Antibody Fv variants against a Hyphomicrobiales acylphosphatase

A tryptophan on one of the target's helices marks this site, with acidic residues beside it and hydrophobic strand residues nearby. The target is an acylphosphatase from Hyphomicrobiales, and the binder is an antibody Fv. All structures here are modeled, so every effect on binding is a prediction rather than a measurement.

Target sequence: MSVDLFAFHVRITGKVQGVSYRAWTRDEAVQLGLTGWVRNEGDGSVSALIVGTSKSTSAMLERLWDGPSGSKVRAVDPQAIILDRALDGFVIADTV

Starting design: VH: EVQLVESGGGLVQPGGSLRLSCAASGFTSSFHRHDWVRQAPGKGLEWVADVLEYFDKIIYNQRFKGRFTLSVDRSKNTLYLQMNSLRAEDTAVYYCARLEFSTRSLDYWGQGTLVTVSS VL: DIQMTQSPSSLSASVGDRVTITCKASQDKPNYLAWYQQKPGKAPKLLIYSFDDLHTGVPSRFSGSGSGTDFTLTISSLQPEDFATYYCQQNRGYPITFGQGTKVEIK

Co-folded model of the target and the binder:
């Protein structure tokens, strides 16, 4: 497979749970044509996997700083990962 | 240890060109932005441009549109600022800095290189 | 563009004084404002990021606060090494912009 995919595992900290951050993240990711998931973590952070083109993933990483009204993002910490295939859709995953 | 070393400053005539370099070392992650920030004598700080190297995504301050070009040599970990059509108002110390993505702050700065534009 | 306005432009203070510098943004943005200290002939040095988080190695006499468009840097007990120029900087939108600076001088 020779698709130019960029993939990031992202940790987002701040006031990001209980403020519709996951739903907002999904909507932004769908708008950008990204695949992956977003979930709450037990420590109060949000984690996401974003997968797509260079342009779409770059745009999403900047957007994650905005968040919905009522959120306050303190940090966005991406880690590039290697994926060899696209995922289906963008979903809100279960809290771990 | 993170280090940023600027070079290429000097005296240049109005209308002239100059290329600044910023050699970067000690970074353990490719996911931060490298910035140029300038300061005219006795004045405040002015952001010029940056690049997110992972994506080759460059953003310029529109004040310098068409005159300044940012580029990266990844093999040398070196950032370049090509400055053309220089004007007296471009006289400044030019700093290279790192914008840490996870905190969105300029946490490392070089010592700067002086550019003087005068007849 | 988000403009950042600092107050005051300069102030005189004595060692031991409490110093407060304010920074006002032209637009309501989430809280990603940084504060820098700059001494003559030197590069700026990061003090505070995300409006209230101390950078590593910065003394605890420095603190940040704020909300909405109004932000404050406080030095609780001014020390001789704190005489410098201080800049705020917004980091939520491009172009990145700085306040015009506040010079803290010896009284």
């Amino acid at each position: 497979m020779s698709v130019d995919l960029f993939a990031f595992h992202v940790r987002i900290t701040g006031k990001v749970q209980g403020v519709s951050y996951r739903a907002w993240t999904r909507d932004e990711a769908v708008q950008l044509g990204l695949t992956g998931w977003v979930r709450n973590e037990g420590d109060g952070s949000v984690s996401a996997l974003i997968v797509g083109t260079s342009k779409s993933t770059s745009a999403m990483l900047e957007r994650l700083w905005d968040g919905p009204s009522g959120s306050k993002v303190r940090a966005v910490d991406p880690q590039a990962i290697i994926l060899d295939r696209a995922l289906d859709g963008f979903v809100i995953a279960d809290t771990v | 240890e993170v280090q940023l070393v600027e070079s290429g400053g000097g005296l240049v005539q109005p209308g002239g060109s100059l290329r600044l370099s910023c050699a970067a070392s000690g970074f353990t992650s490719s996911f931060h932005r490298h910035d140029w920030v300038r300061q005219a004598p006795g004045k405040g700080l002015e952001w010029v441009a940056d690049v997110l190297e992972y994506f080759d995504k460059i953003i310029y301050n529109q004040r310098f549109k068409g005159r300044f070009t940012l580029s990266v040599d990844r093999s040398k970990n070196t950032l370049y600022l090509q400055m053309n059509s220089l004007r007296a108002e471009d006289t400044a110390v030019y700093y290279c800095a790192r914008l840490e993505f996870s905190t969105r702050s300029l946490d490392y700065w070089g010592q700067g290189t002086l550019v003087t534009v005068s007849s | 563009d988000i403009q950042m306005t600092q107050s005051p432009s300069s102030l005189s203070a004595s060692v031991g004084d409490r110093v407060t510098i304010t920074c006002k943004a032209s637009q309501d943005k989430p809280n990603y404002l940084a504060w820098y200290q700059q001494k003559p002939g030197k590069a700026p040095k990061l003090l505070i990021y995300s409006f209230d988080d101390l950078h590593t190695g910065v003394p605890s006499r420095f603190s940040g606060s704020g909300s909405g468009t109004d932000f404050t840097l406080t030095i609780s007990s001014l020390q001789p090494e704190d005489f410098a120029t201080y800049y705020c900087q917004q980091n939520r939108g491009y172009p990145i912009t700085f306040g015009q600076g506040t010079k803290v001088e010896i009284k």

H: and L: mark the binder's heavy and light chains, and residues without a prefix belong to the target. Numbering is sequential along each chain.

1. With H:F55L and H:F101R, the mutant is predicted to bind far more weakly than the starting design. H:Phe55 in CDR-H2 ordinarily lies against Phe6, Phe8, Ser54, Ser58 and Leu61, while H:Phe101 in CDR-H3 covers Leu61, Val76 and Pro78. The mutant has no reliable placement on the target. A smaller side chain at one position and a charge against nonpolar surface at the other could each contribute. Neither change is kept.

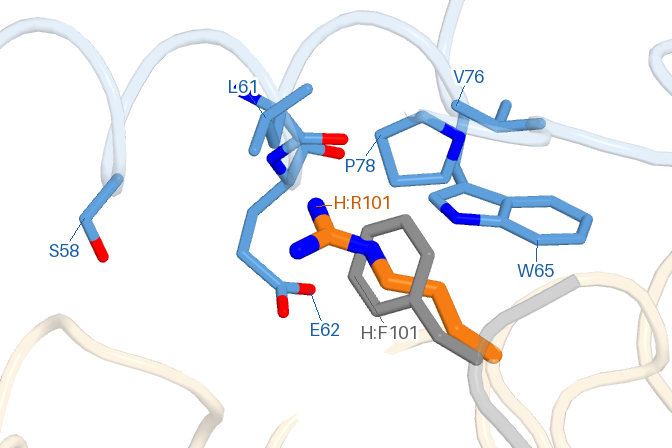
H:F101R overlaid on the earlier pose near Leu61, Val76 and Pro78, with the old side chain gray, the new one orange and target residues blue. Only one of the repeated predictions is pictured each time, with dashes for its possible hydrogen bonds; the text counts only contacts that most of the models share.

2. L:P30N with L:L33V comes out ahead of the starting design in the prediction. Neither original CDR-L1 residue holds a steady contact with the target. L:Asn30 now brushes Asp66, and L:Val33 still has no lasting contact. Replacing proline adds a polar group and may let the loop relax, but so light a touch hardly explains the gain. Both changes carry forward in the best design so far.

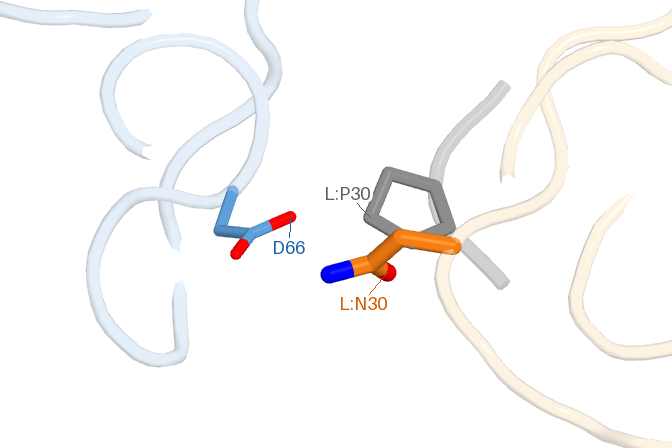
L:P30N beside Asp66.

3. The mutant carrying H:S102I and L:D52G is a much poorer predicted binder than the best design so far. H:Ser102 rests against Asp77, and L:Asp52 in CDR-L2 forms a salt bridge with Arg74. Isoleucine brings nonpolar bulk to an acidic neighbor, and glycine has no charge to offer the arginine. Either might explain why the model cannot settle on a complex. Both are dropped.

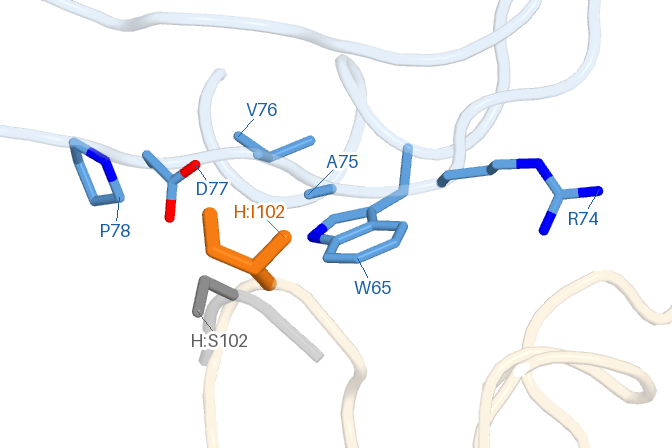
H:S102I laid onto the earlier pose near Val76, Asp77 and Pro78.

4. Combining H:F31I with H:Y54R makes binding far less likely, by the model. H:Phe31 in CDR-H1 sits against Phe8, Leu61 and Pro78, and H:Tyr54 in CDR-H2 against Phe6, Phe8 and Ala80. No dependable pose remains. Isoleucine may fill less of the first patch, and arginine presents a charge to the second, which is also nonpolar. The best design so far stands.

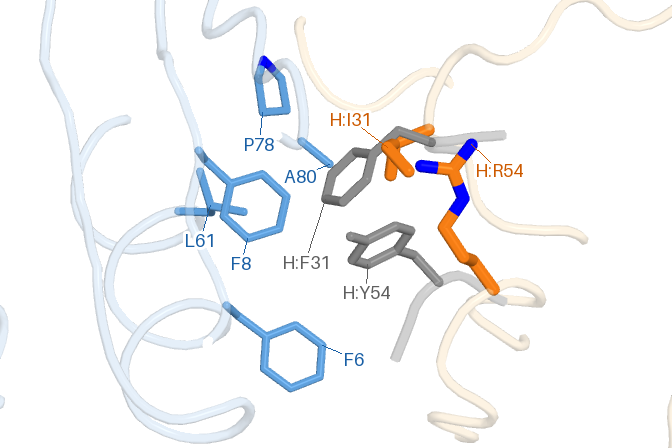
H:F31I and H:Y54R on the earlier pose, with Phe6, Phe8, Leu61, Pro78 and Ala80.

5. At the same positions, H:F31Y and H:Y54K come out far behind in the prediction. The original contacts around Phe8 give way to an uncertain placement. Tyrosine keeps the ring at H:31 but adds a hydroxyl that may be costly to bury, while lysine again puts a charge at H:54. That shared charge is a plausible cause, though it is not tested alone. The pair is discarded.

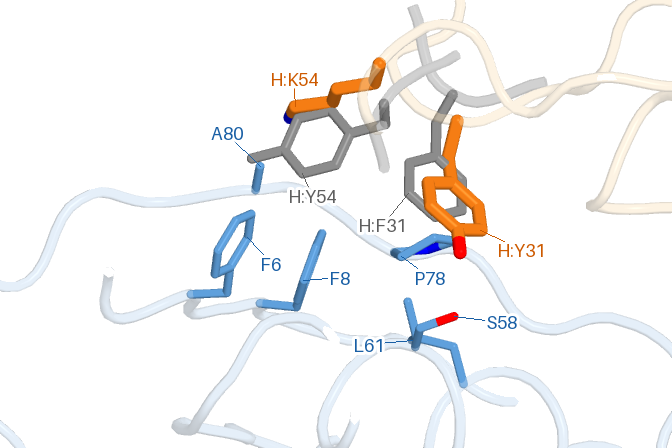
H:F31Y and H:Y54K superimposed on the earlier pose near Phe6, Phe8, Leu61 and Pro78.

6. L:D52I together with L:D53E is predicted to bind much more weakly. In the best design so far, both aspartates form salt bridges with Arg74, whereas the mutant cannot be docked with confidence. Isoleucine removes one charge, and glutamate carries the other a carbon farther out. The arginine may need closely placed acidic partners, so this is a reasonable explanation for the loss. Both aspartates stay.

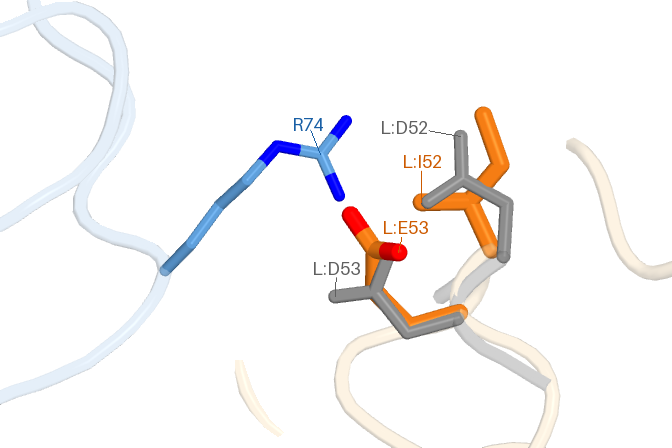
L:D52I and L:D53E placed on the earlier pose beside Arg74.

7. Changing H:F101M and L:D52S gives a far poorer predicted binder. Methionine is hydrophobic but lacks the flat face that H:Phe101 presents to Leu61, Val76 and Pro78. Serine can hydrogen bond but cannot reproduce the salt bridge to Arg74. With the pose unresolved and both contacts altered, the loss cannot be assigned to one change. Neither is retained.

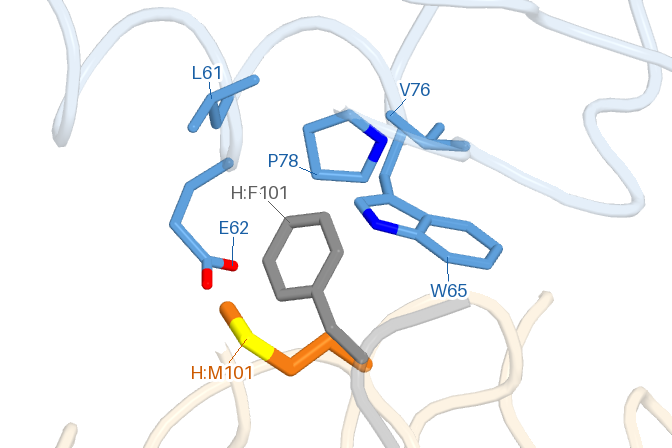
H:F101M overlaid on the earlier pose near Leu61, Val76 and Pro78.

8. With H:F31E and H:R104K, the mutant is much less likely to bind, by the model. H:Arg104 in CDR-H3 both pairs with Glu62 and leans on Trp65. Lysine keeps the charge but loses the flat guanidinium group, and glutamate at H:31 faces nonpolar Phe8, Leu61 and Pro78. No trustworthy complex emerges, and the glutamate alone could be responsible. The changes are set aside.

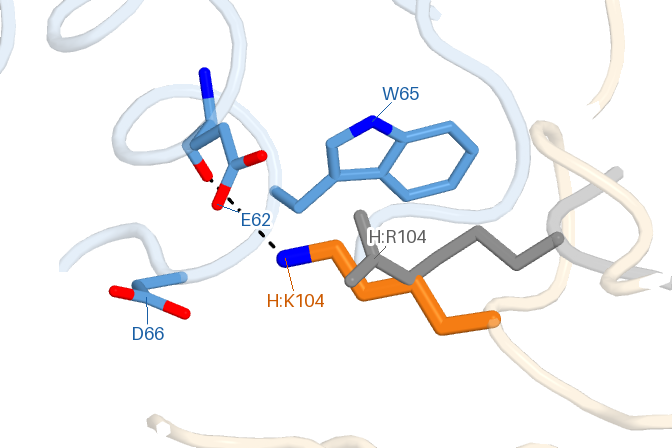
H:R104K near Glu62, Trp65 and Asp66.

9. H:R33H plus H:F101N falls far behind the best design so far in the prediction. H:Arg33 in CDR-H1 forms a salt bridge with Glu62, which a shorter, mostly neutral histidine is unlikely to match. Asparagine puts a small polar amide where phenylalanine covers Leu61, Val76 and Pro78. The binding position is left in doubt, and neither change goes forward.

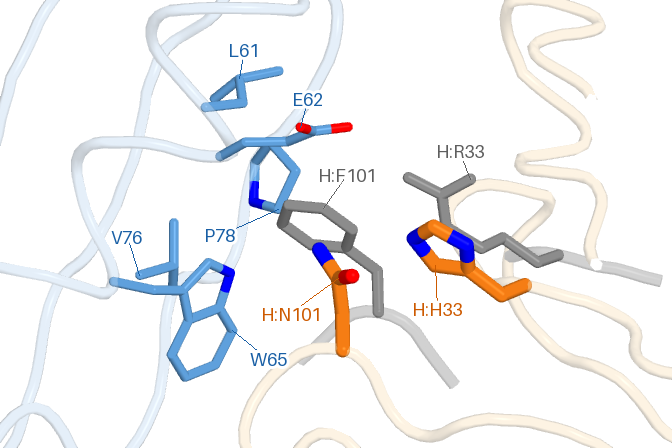
H:F101N and H:R33H with Leu61, Glu62, Trp65, Val76 and Pro78.

10. For H:R104Q with L:N30M, predicted binding is far weaker. Glutamine cannot sustain the salt bridge from H:104 to Glu62, and it offers less surface to Trp65. Methionine replaces the amide that grazes Asp66 with a nonpolar chain. The model finds no convincing arrangement, perhaps because both changes suit this acidic stretch of helix poorly. Both are rejected.

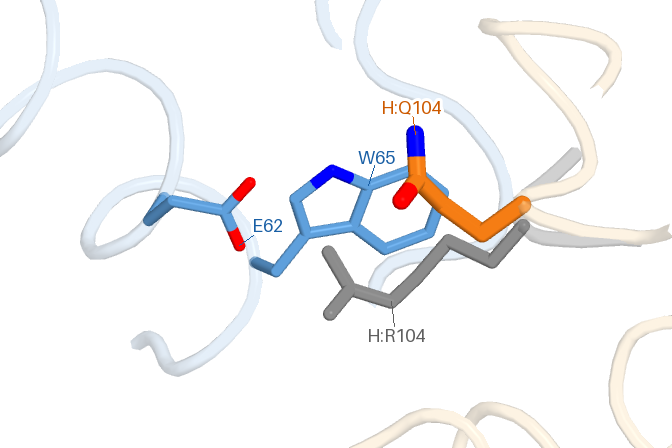
H:R104Q laid onto the earlier pose beside Glu62 and Trp65.

11. The pair H:Y54M and H:F101L yields a much poorer predicted binder. The side chains stay hydrophobic, but rings are lost from both the Phe6, Phe8 and Ala80 patch and the Leu61, Val76 and Pro78 patch. The resulting pose is unreliable, which suggests that shape matters as well as hydrophobicity at one or both positions. The best design so far is unchanged.

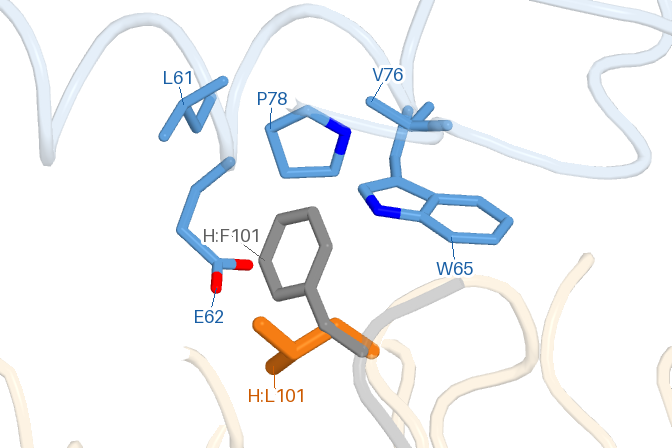
H:F101L on the earlier pose near Leu61, Val76 and Pro78.

12. H:R104M and L:R92H together leave the mutant far less likely to bind, by the model. The original arginines pair with the acids near Trp65: H:Arg104 with Glu62, and L:Arg92 in CDR-L3 with Asp66. Methionine might still lie against the tryptophan, but neither replacement supplies a dependable positive charge. This probably contributes to the lack of a well-defined complex. Both arginines remain.

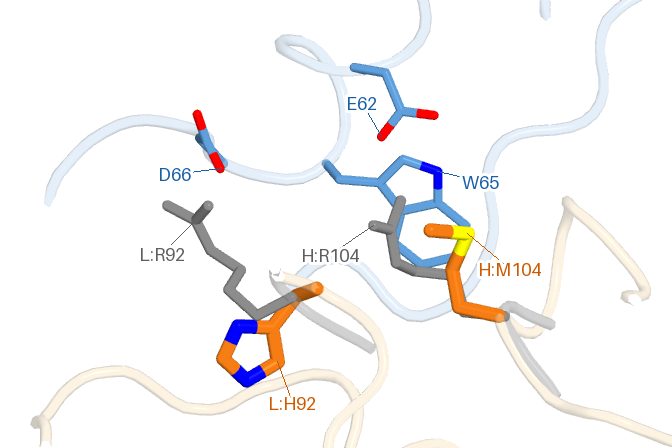
L:R92H and H:R104M superimposed on the earlier pose with Glu62, Trp65 and Asp66.

13. With H:Y54I and H:K57E in CDR-H2, the mutant is predicted to bind more tightly than the best design so far. H:Ile54 keeps the contact with Phe8 but gives up Phe6 and Ala80. H:Glu57 hydrogen bonds to Ser58, which the lysine only skims. Elsewhere, L:Asn30 gains a hydrogen bond to the Trp65 backbone, and H:Arg33 loses its salt bridge with Glu62. The new hydrogen bonds may outweigh these losses, though neither change can be credited alone. Evidently a ring at H:54 is dispensable in this setting. Both changes carry forward.

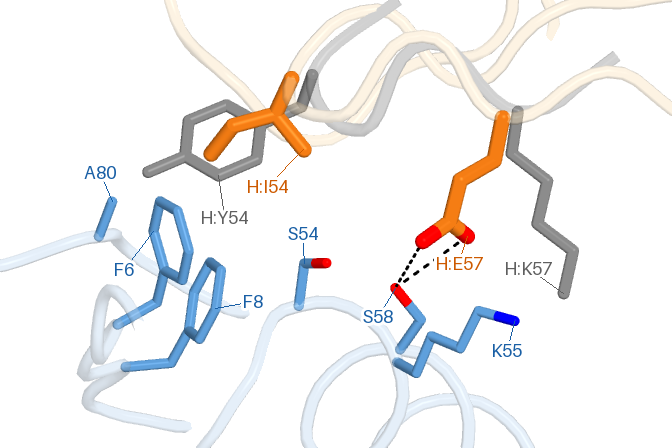
H:Y54I and H:K57E near Phe6, Phe8, Ser58 and Ala80.

14. Adding H:D56G and L:G93N gives a better predicted binder than the best design so far. Neither position, in CDR-H2 and CDR-L3 respectively, steadily touches the target before or after. L:Arg92 gains a salt bridge with Glu62, while Ser58 loses both its contact with H:Phe55 and its hydrogen bond with H:Glu57. The effect looks indirect, perhaps through loop shape, since each change adds or removes a flexible glycine. Both are kept.

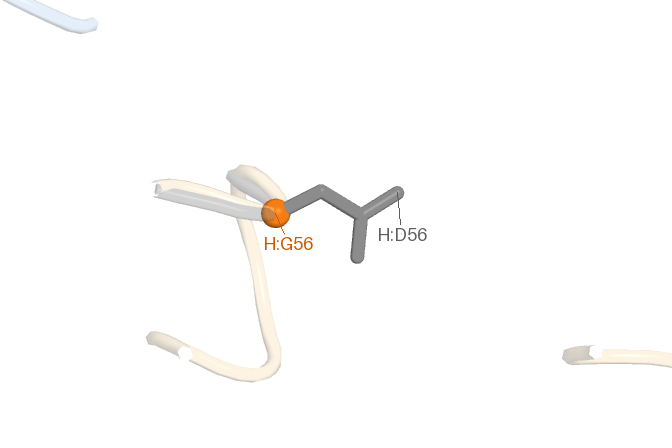
H:D56G, with no target residue close enough to be drawn.

15. H:F31P combined with L:Y32F comes out far behind the best design so far in the prediction. H:Pro31 still meets Phe8 and Pro78 but no longer reaches Ser58 or Leu61. In CDR-L1, L:Phe32 stays against Trp65 but loses the tyrosine's contact with Val73, including a hydrogen bond to its backbone that presumably needs the hydroxyl. L:Phe51 also parts from Lys72. Contacts thin out on both chains, so either change may be costly, and neither is kept.

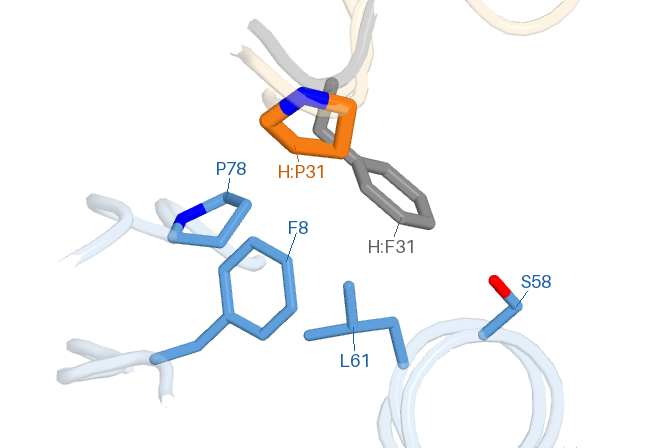
H:F31P with Phe8, Ser58, Leu61 and Pro78.

The best design overall is mutant 14, which carries H:Y54I, H:D56G, H:K57E, L:P30N, L:L33V and L:G93N. It is a far better predicted binder than the starting design, and its interface is modeled with confidence.

Final design: VH: EVQLVESGGGLVQPGGSLRLSCAASGFTSSFHRHDWVRQAPGKGLEWVADVLEIFGEIIYNQRFKGRFTLSVDRSKNTLYLQMNSLRAEDTAVYYCARLEFSTRSLDYWGQGTLVTVSS VL: DIQMTQSPSSLSASVGDRVTITCKASQDKNNYVAWYQQKPGKAPKLLIYSFDDLHTGVPSRFSGSGSGTDFTLTISSLQPEDFATYYCQQNRNYPITFGQGTKVEIK

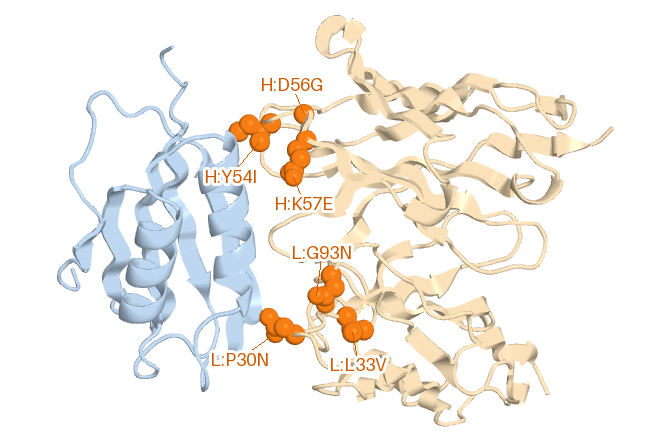
The whole final complex, with the target pale blue, the binder pale orange and the side chains that differ from the start as orange spheres.

Because every mutant pairs two changes, the preferences of single positions remain inferences. Over the target's nonpolar surface, the predictions favor phenylalanines: H:Phe31 on Phe8, Leu61 and Pro78, H:Phe55 on Phe6 and Phe8, and H:Phe101 on Leu61, Trp65, Val76 and Pro78. Isoleucine can serve at H:54 against Phe8, at least alongside H:Glu57, and the small, polar H:Ser102 suits Asp77.

Around Trp65, they favor arginines that lie against the ring while pairing with its acidic neighbors, H:Arg104 with Glu62 and L:Arg92 with Glu62 and Asp66. Arg74 is best met by L:Asp52 and L:Asp53. Polar side chains at L:Asn30, L:Tyr32 and L:Ser50 accompany hydrogen bonds to the backbone of Trp65, Val73 and Arg74, respectively.

The predictions argue against putting charges on the nonpolar patches, shrinking the phenylalanines, or neutralizing the partners of Arg74 and the arginines beside Trp65. They favor keeping those contacts and varying the neighboring loop positions.